Substitutions in a nanobody against an S24 family peptidase

Target, an S24 family peptidase from Bacillaceae: MLNNSFELEVAGNAMEPVLIEGDEIAVDIKLNPRTNGKDLAVIEVDGNYHICRLARFGRQLLMLHDNGPTVAIGEDRVKIIGKVVGATNYSINENNHSAANTMAIA

Starting nanobody, numbered sequentially along the chain: QVQLQESGGGVVGPGGSLRLACAFSGRTFSRYDMAWFRQTPGEERDFVAAIDSEDGETSYGDFVEGRFTITRDNAKNTVNLQMNFLKPEDTADYYCAAARRDSGTFTIVYWGQGTQVTVSS

Here is the predicted structure of the unmutated complex.
């Protein structure tokens, strides 16, 4: 598998405690996150990047937040950027711990 | 017209179990993804679980932590939510929802009226 990862910084608290503001996440653009609520994904909606887990329901993708509301979006409005494969948060990557959820533009 | 009727809610102590059921009628059940959502007063509905119409794949909100199981019974046109190890945080109105999987030009979500689950010490 080719490593097609890039890094983003987490802003906000929507994915606490798994991702904390200031955490750096690695996103692999060649991996499709599962739509069963388990994987962390980065998606683009209306020009903005979001970090969330995904579930599929009818023609909608559900943005699932560990510390925030579920947001339903028509699947035709969502571009899945990739799967989160690493982070400085202890649950994914054991590294310097900081609290962040970043909305970052690639 | 899809009709959804939830049942099985009630009051239970922490660590207890409840089994919710949702009866589906009015259309061909096998064409619909089914889901459970929950809502506390003043908040938007939050996703609990879904089960795919095509292959029965299941999805769960992260707060479920393996405690809930969604199943569907095509013979009875029902979807169920088995809830185990209930916590006070699970207190909410639980809503059944249905949506078509096929590639129509727009998405309609049908909702039930809700059934209250109260987990109290």
């Amino acid at each position: 598998m080719l490593n097609n990862s890039f890094e983003l910084e987490v802003a906000g608290n929507a994915m606490e405690p798994v991702l904390i503001e200031g955490d750096e996440i690695a996103v692999d653009i060649k991996l499709n996150p599962r739509t069963n609520g388990k994987d962390l994904a980065v998606i683009e909606v209306d020009g903005n990047y979001h970090i969330c887990r995904l579930a599929r329901f009818g023609r909608q993708l559900l943005m699932l937040h560990d510390n925030g509301p579920t947001v339903a979006i028509g699947e035709d409005r969502v571009k899945i950027i990739g799967k989160v494969v690493g982070a400085t948060n202890y649950s994914i990557n054991e590294n310097n711990h900081s609290a962040a959820n970043t909305m970052a533009i690639a | 017209q899809v009709q959804l009727q939830e049942s099985g809610g009630g009051v239970v102590g922490p660590g207890g179990s409840l089994r919710l059921a949702c009866a589906f009628s009015g259309r061909t059940f096998s064409r619909y993804d089914m889901a459970w959502f929950r809502q506390t007063p003043g908040e938007e509905r939050d996703f609990v679980a879904a089960i795919d119409s095509e292959d029965g794949e299941t999805s769960y909100g992260d707060f479920v932590e393996g405690r809930f199981t969604i199943t569907r019974d095509n013979a009875k046109n029902t979807v169920n939510l088995q809830m185990n190890f209930l916590k006070p945080e699970d207190t909410a109105d639980y809503y059944c929802a249905a949506a078509r999987r096929d590639s129509g030009t727009f998405t309609i979500v049908y909702w039930g009226q809700g059934t209250q689950v109260t987990v109290s010490s």

All structures and changes in binding described here are computational predictions, not experimental observations.

1. The first variant changes A to F at position 99 of the binder, in CDR3, where the alanine rests against target F57. The substitution is predicted to destabilize the complex severely, and the starting design remains the reference. The model finds no reliable placement for the variant. A phenyl ring probably needs more room than is available beside target F57.

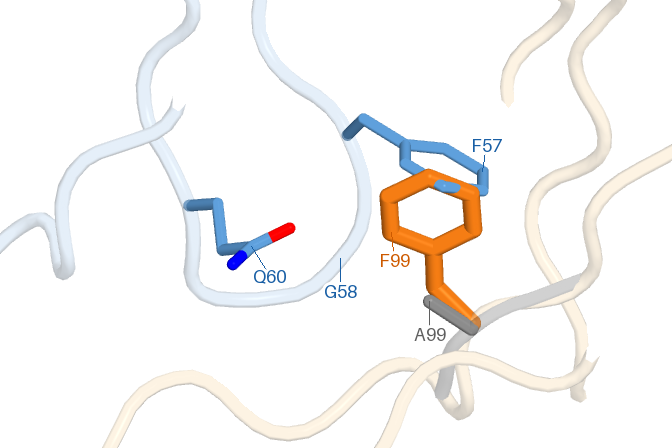
A to F at position 99 near target F57, G58 and Q60, with the old side chain gray, the new one orange and target residues blue. Here and below, any dashes link polar atoms that lie close in one sampled model; the text follows the consensus of the predictions, so the two can differ.

2. Two CDR3 substitutions come together: G to T at position 104 and T to D at 105. G104 only grazes target R59, and T105 has no consistent partner. Predicted binding is stronger, and this variant becomes the reference. Neither new residue adds a contact, but their neighbors do: binder S103 forms a backbone hydrogen bond with target R59, while binder F106 lies against R59 and forms one with target Q60. The pair may act by reshaping the loop.

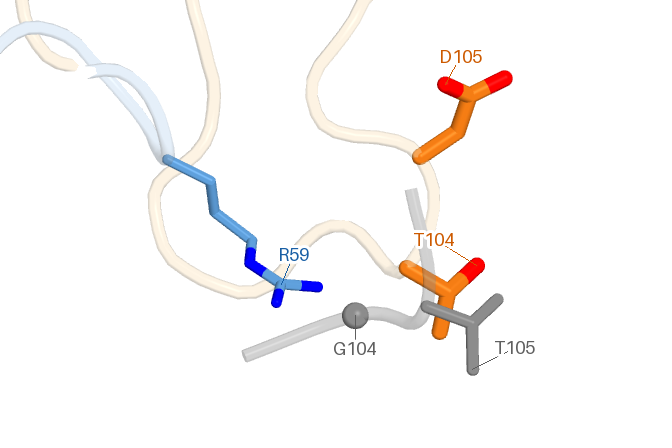
G to T at position 104 and T to D at 105, with target R59.

3. This variant combines D to T at position 33, E to I at 57, S to R at 59 and T to D at 107. Binder D33 contacts target F57 and hydrogen-bonds to the G58 backbone; binder S59 hydrogen-bonds to the target T35 backbone and contacts N36. Binder E57 and T107 brush target N36 and Q60, respectively. The modelled interface deteriorates sharply, so the reference stays. The nanobody binds in a different pose, without either hydrogen bond, and its new R59 sits against target R56. Lost anchors and charge repulsion plausibly outweigh a new backbone bond from binder D107 to target A72.

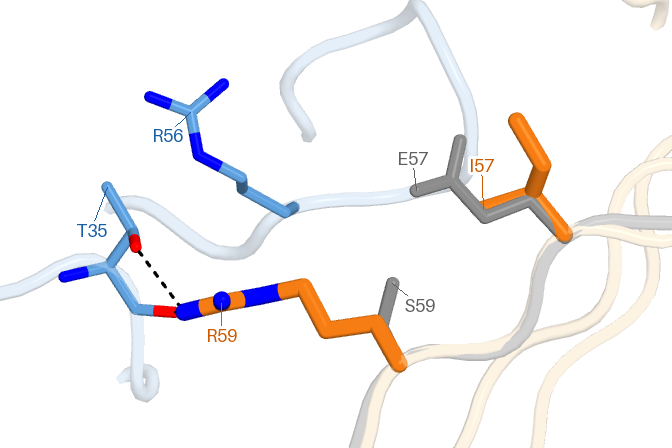
S to R at position 59 and E to I at 57, with target T35 and R56.

4. The substitution is R to K at position 101, where the CDR3 arginine lightly touches target R56, G58 and R59. Computed binding is essentially unchanged, and the arginine is kept. The pose differs, with the lysine just reaching target R59 and Q60. Both side chains are positive and only loosely engaged, which may explain the tolerance.

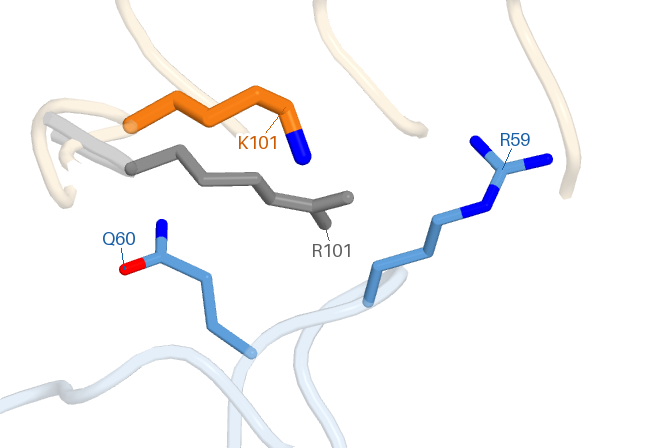
R to K at position 101, with target R59 and Q60.

5. Next is F to D at position 106. The phenylalanine lies against target R59 and G74 and has a backbone hydrogen bond with target Q60. Computed binding goes up, making this the reference. The aspartate keeps the same contacts, so they do not explain the gain. A negative charge may suit the neighborhood of target R59 better than an aromatic ring, although no salt bridge appears.

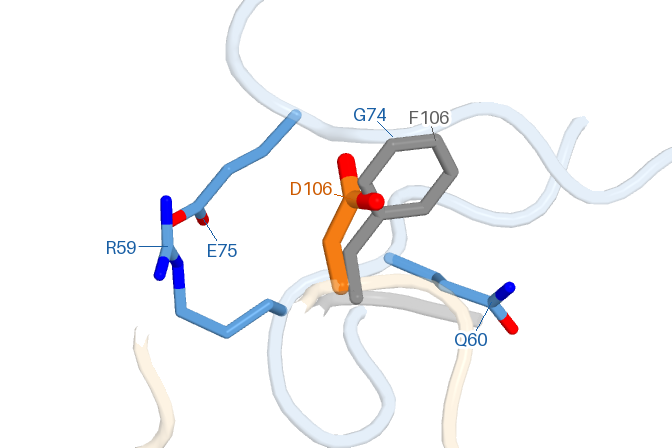
F to D at position 106, with target R59, Q60, G74 and E75.

6. At the base of CDR3, the variant changes A to W at position 97, another alanine in contact with target F57. The predicted effect is strongly negative, and the alanine stays. No dependable binding mode emerges. The bulky indole probably fills space that the target's ring needs.

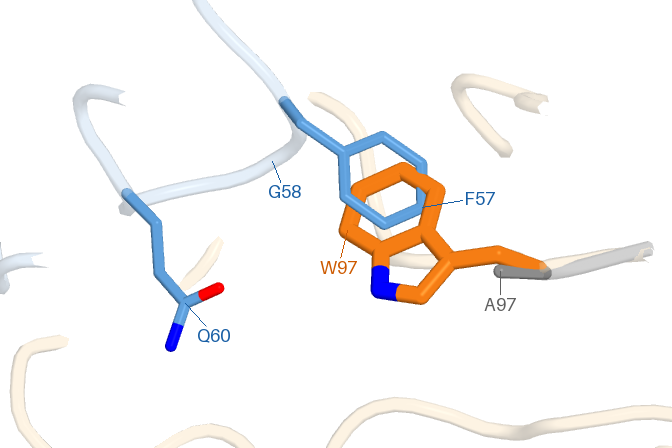
A to W at position 97, with target F57, G58 and Q60.

7. The variant changes S to R at position 103, whose serine has a backbone hydrogen bond with target R59. The modelled interface improves, and the arginine is carried into the new reference. It only skims target R59. Binder T104 now settles against that residue, while binder D106 loses its contacts with target R59 and Q60. The loop seems to rearrange, but the contacts give no clear reason for the improvement.

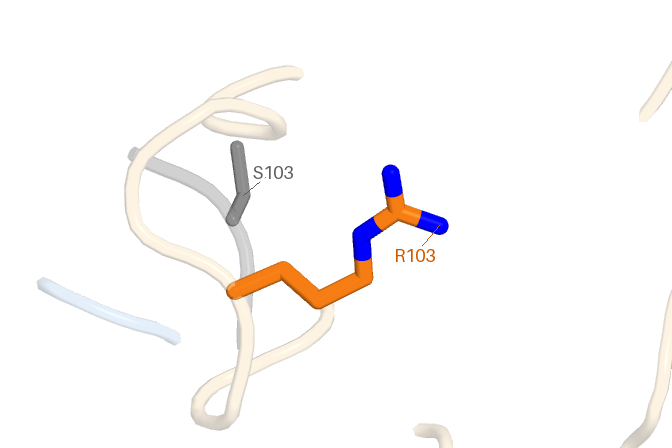
S to R at position 103, with no target residue close enough to be drawn.

8. The substitution is A to L at position 97, again replacing the alanine that meets target F57. Predicted binding is much weaker, leaving the reference as it is. The model cannot settle on a pose. Leucine is hydrophobic and smaller than tryptophan, yet it too is apparently more than this site can hold.

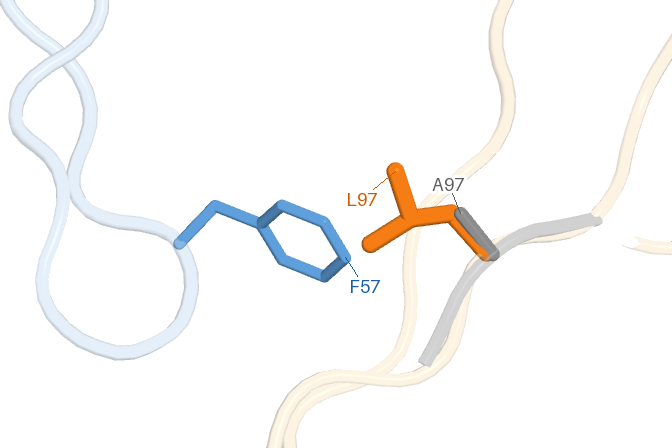
A to L at position 97, with target F57.

9. This variant carries D to N at position 33, S to I at 59, R to F at 100 and R to Y at 103. Binder D33 and S59 hydrogen-bond to the target backbone at G58 and T35; both arginines brush target R59, and R100 also G58. Computed binding drops steeply, and none is kept. In a new pose, binder N33 and F100 hydrogen-bond to target Q60, binder I59 meets target R56, and binder Y103 lies along target R59, Q60 and G74. These contacts seem a poor trade for the original hydrogen bonds.

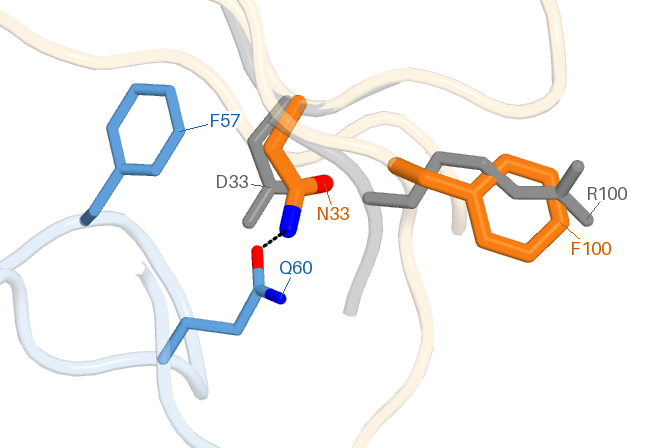
D to N at position 33 and R to F at 100, with target F57 and Q60.

10. Here the substitutions are E to L at position 57, S to W at 59, A to N at 99 and R to Y at 100. The first two residues face target N36, with the serine also bonded to target T35; A99 touches target F57, and R100 grazes target G58 and R59. The set is predicted to destabilize the complex greatly and is discarded. No trustworthy pose results. Crowding at binder positions 59 and 99 is plausible, though the effects cannot be separated.

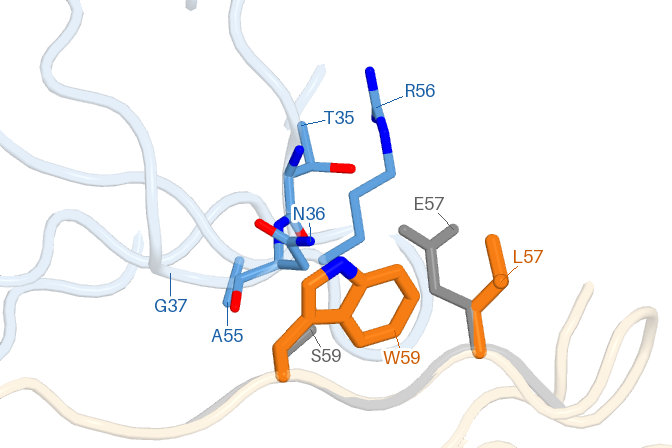
S to W at position 59 and E to L at 57, with target T35, N36 and R56.

11. The variant combines S to N at position 59, A to K at 97, R to K at 100 and T to S at 104. The old residues contact, in order, target T35 and N36, F57, G58 and R59 (lightly), and R59. Predicted binding is far weaker, so the reference holds. The nanobody's position becomes uncertain. A long, charged lysine beside target F57 is a likely problem, given variants 6 and 8, but the other substitutions may contribute.

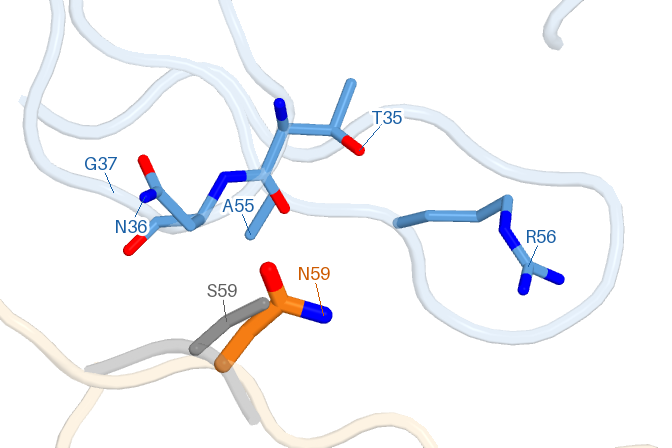
S to N at position 59, with target T35, N36 and R56.

12. This variant has D to G at position 33, S to V at 59, A to G at 97 and R to K at 101. Binder D33 and A97 touch target F57, D33 and S59 hydrogen-bond to the target backbone, and R101 now leans on target R56 and G58. The predicted effect is heavily negative, and the reference is unchanged. The model gives no convincing complex. Glycine and valine cannot make side-chain hydrogen bonds, and the glycines probably leave target F57 less well supported.

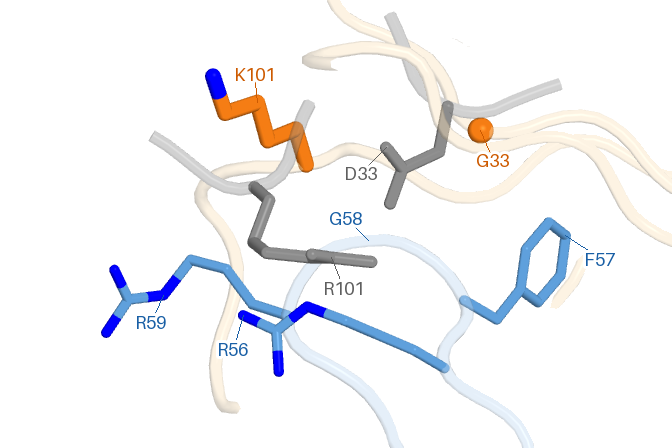
R to K at position 101 and D to G at 33, with target R56, F57, G58 and R59.

13. The substitutions are R to A at position 103, which grazes target R59, and D to I at 106, which by now has no regular partner. Computed binding goes down substantially, and both are dropped. The pose shifts: binder A103 makes a backbone hydrogen bond with target R59, binder T104 leaves it, and I106 finds no lasting contact. An exposed hydrophobic residue in place of aspartate may be costly, consistent with variant 5.

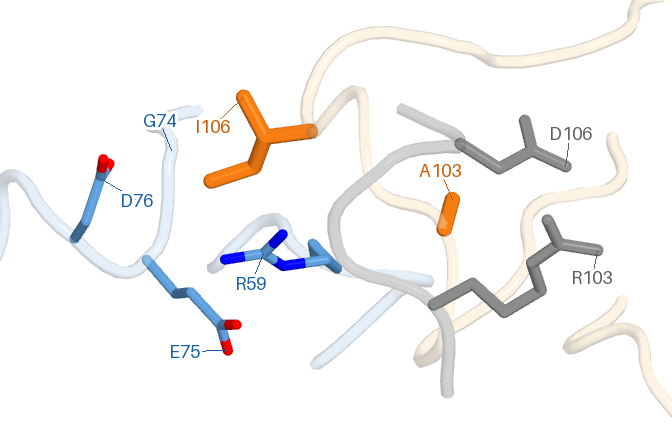
D to I at position 106 and R to A at 103, with target R59, G74, E75 and D76.

14. This variant makes D to N at position 33, A to W at 50, T to L at 58 and S to Y at 59. Binder D33 and S59 hold the target backbone at G58 and T35, while A50 and T58 just reach target R56 and N36. The modelled interface deteriorates badly, so the reference remains. No pose is assigned with confidence. The added aromatic rings may crowd the target surface around N36 and R56.

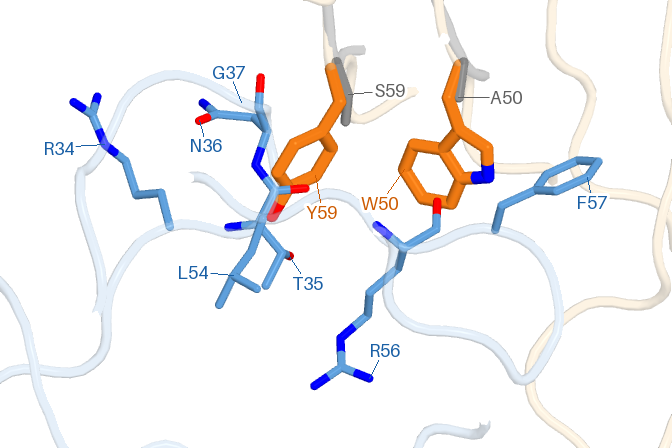
S to Y at position 59 and A to W at 50, with target T35, N36, R56 and F57.

15. The variant pairs R to A at position 100, in light contact with target G58 and R59, with D to I at 106, which has no stable contact. Predicted binding is much weaker, and neither is adopted. Binder I106 reaches target V71 and I73 in a shifted pose, and A100 brushes target Q60. Binder S59 loses its bond to target T35, and binder T104 its contact with target R59. The isoleucine, shared with variant 13, is the suspect, though it is never tested alone.

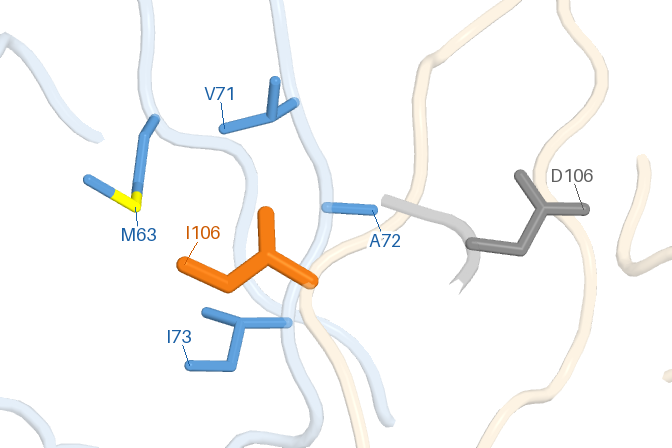
D to I at position 106, with target M63, V71, A72 and I73.

16. The substitutions, all in CDR3, are A to P at position 97, R to A at 100, R to K at 101 and I to P at 108. A97 touches target F57, R100 grazes target G58 and R59, R101 lies on target R56 and G58, and I108 has no steady partner. The combination is predicted to stabilize the complex and becomes the reference. Binder P97 still meets target F57, A100 gains a backbone hydrogen bond with target R59, and K101 keeps target G58. Binder P108 brushes target R59 as T104 withdraws. Prolines may stiffen the loop, and less positive charge may suit the target's arginines, but no single substitution can take the credit.

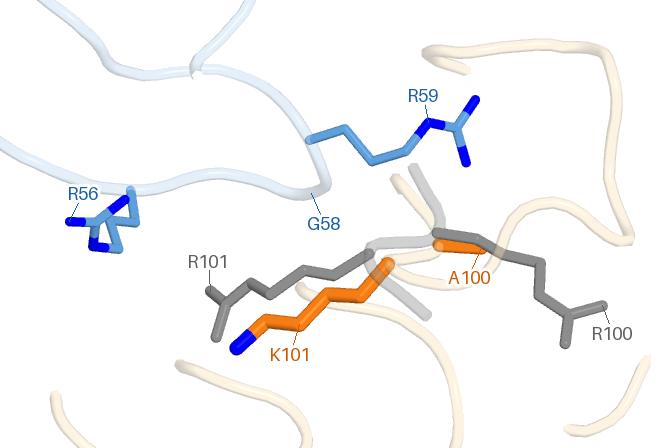
R to K at position 101 and R to A at 100, with target R56, G58 and R59.

17. This variant combines D to H at position 33, A to G at 35, P to F at 97 and A to Q at 100. The first three residues surround target F57; D33 also bonds to target G58, and A100 to target R59. Computed binding falls sharply, and the reference stands. The model cannot place the variant reliably. Rings at binder positions 33 and 97 probably obstruct the space for target F57.

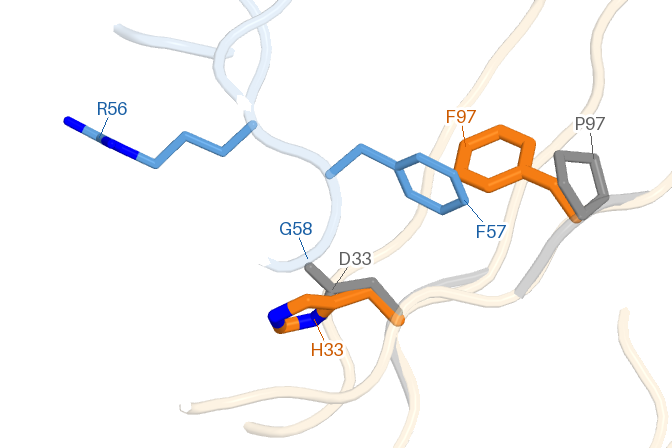
D to H at position 33 and P to F at 97, with target R56, F57 and G58.

18. The substitution is R to S at position 103, where the arginine now rests against target R59. The predicted effect is negligible, and the arginine is retained. The serine makes only glancing contact with that residue. The advantage seen in variant 7 apparently depends on the surrounding loop, which has since changed.

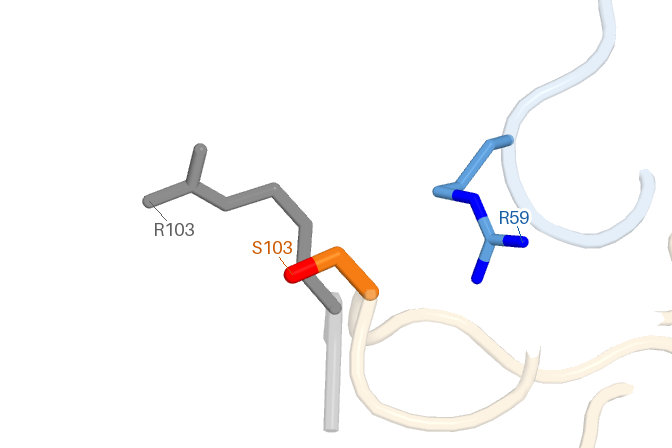
R to S at position 103, with target R59.

19. The variant carries E to H at position 57, S to N at 59, P to V at 97 and R to K at 103. Binder E57 brushes target T35 and N36, S59 engages both, P97 meets target F57, and R103 meets target R59. Predicted binding is far weaker, so the reference is kept. In a different pose, binder N59 bonds to the target R56 backbone, V97 only grazes target L62, and H57 and K103 have no consistent partners. Losing the contacts with target T35 and F57 is a likely cause.

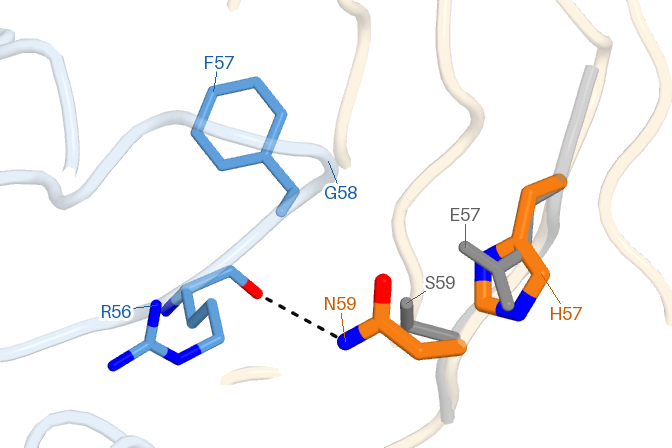
S to N at position 59 and E to H at 57, with target R56, F57 and G58.

The best design is variant 16, which also carries the substitutions of variants 2, 5 and 7. Its predicted binding is far stronger than that of the starting design, and its interface is modelled with confidence.

Final sequence: QVQLQESGGGVVGPGGSLRLACAFSGRTFSRYDMAWFRQTPGEERDFVAAIDSEDGETSYGDFVEGRFTITRDNAKNTVNLQMNFLKPEDTADYYCPAAAKDRTDDTPVYWGQGTQVTVSS

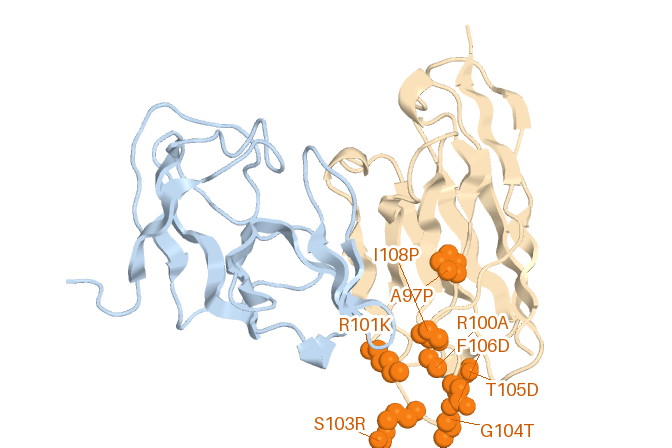
The final complex, with the target pale blue, the binder pale orange and the side chains that differ from the start as orange spheres.

The predictions favor a binder that makes room for target F57, surrounding it with D33, A35, F37, P97, A99 and V109. Position 97 suits compact alanine or proline, and position 99 alanine; bulky replacements at either are best avoided. Binder D33 and S59 supply short polar side chains that hydrogen-bond to the target backbone at G58 and T35. Every variant replacing either fares much worse, though always with other substitutions present.

The framework contributes contacts that no substitution tests. Aromatic binder F47 covers target A55, L62, L64 and T70, the backbone of binder Y60 pairs with target N36, and acidic binder D62 forms a salt bridge with target R53 and a hydrogen bond with target H97, despite lying near target D66.

The gains all come from CDR3, which in the final model holds target R59 through backbone hydrogen bonds from binder A100 and D102. The predictions accept arginine or lysine at position 101 and, in the final loop, arginine or serine at 103, while at 106 they favor aspartate over a hydrophobic side chain. Overall, they favor tuning this loop while preserving the space for target F57 and the hydrogen bonds to the target backbone.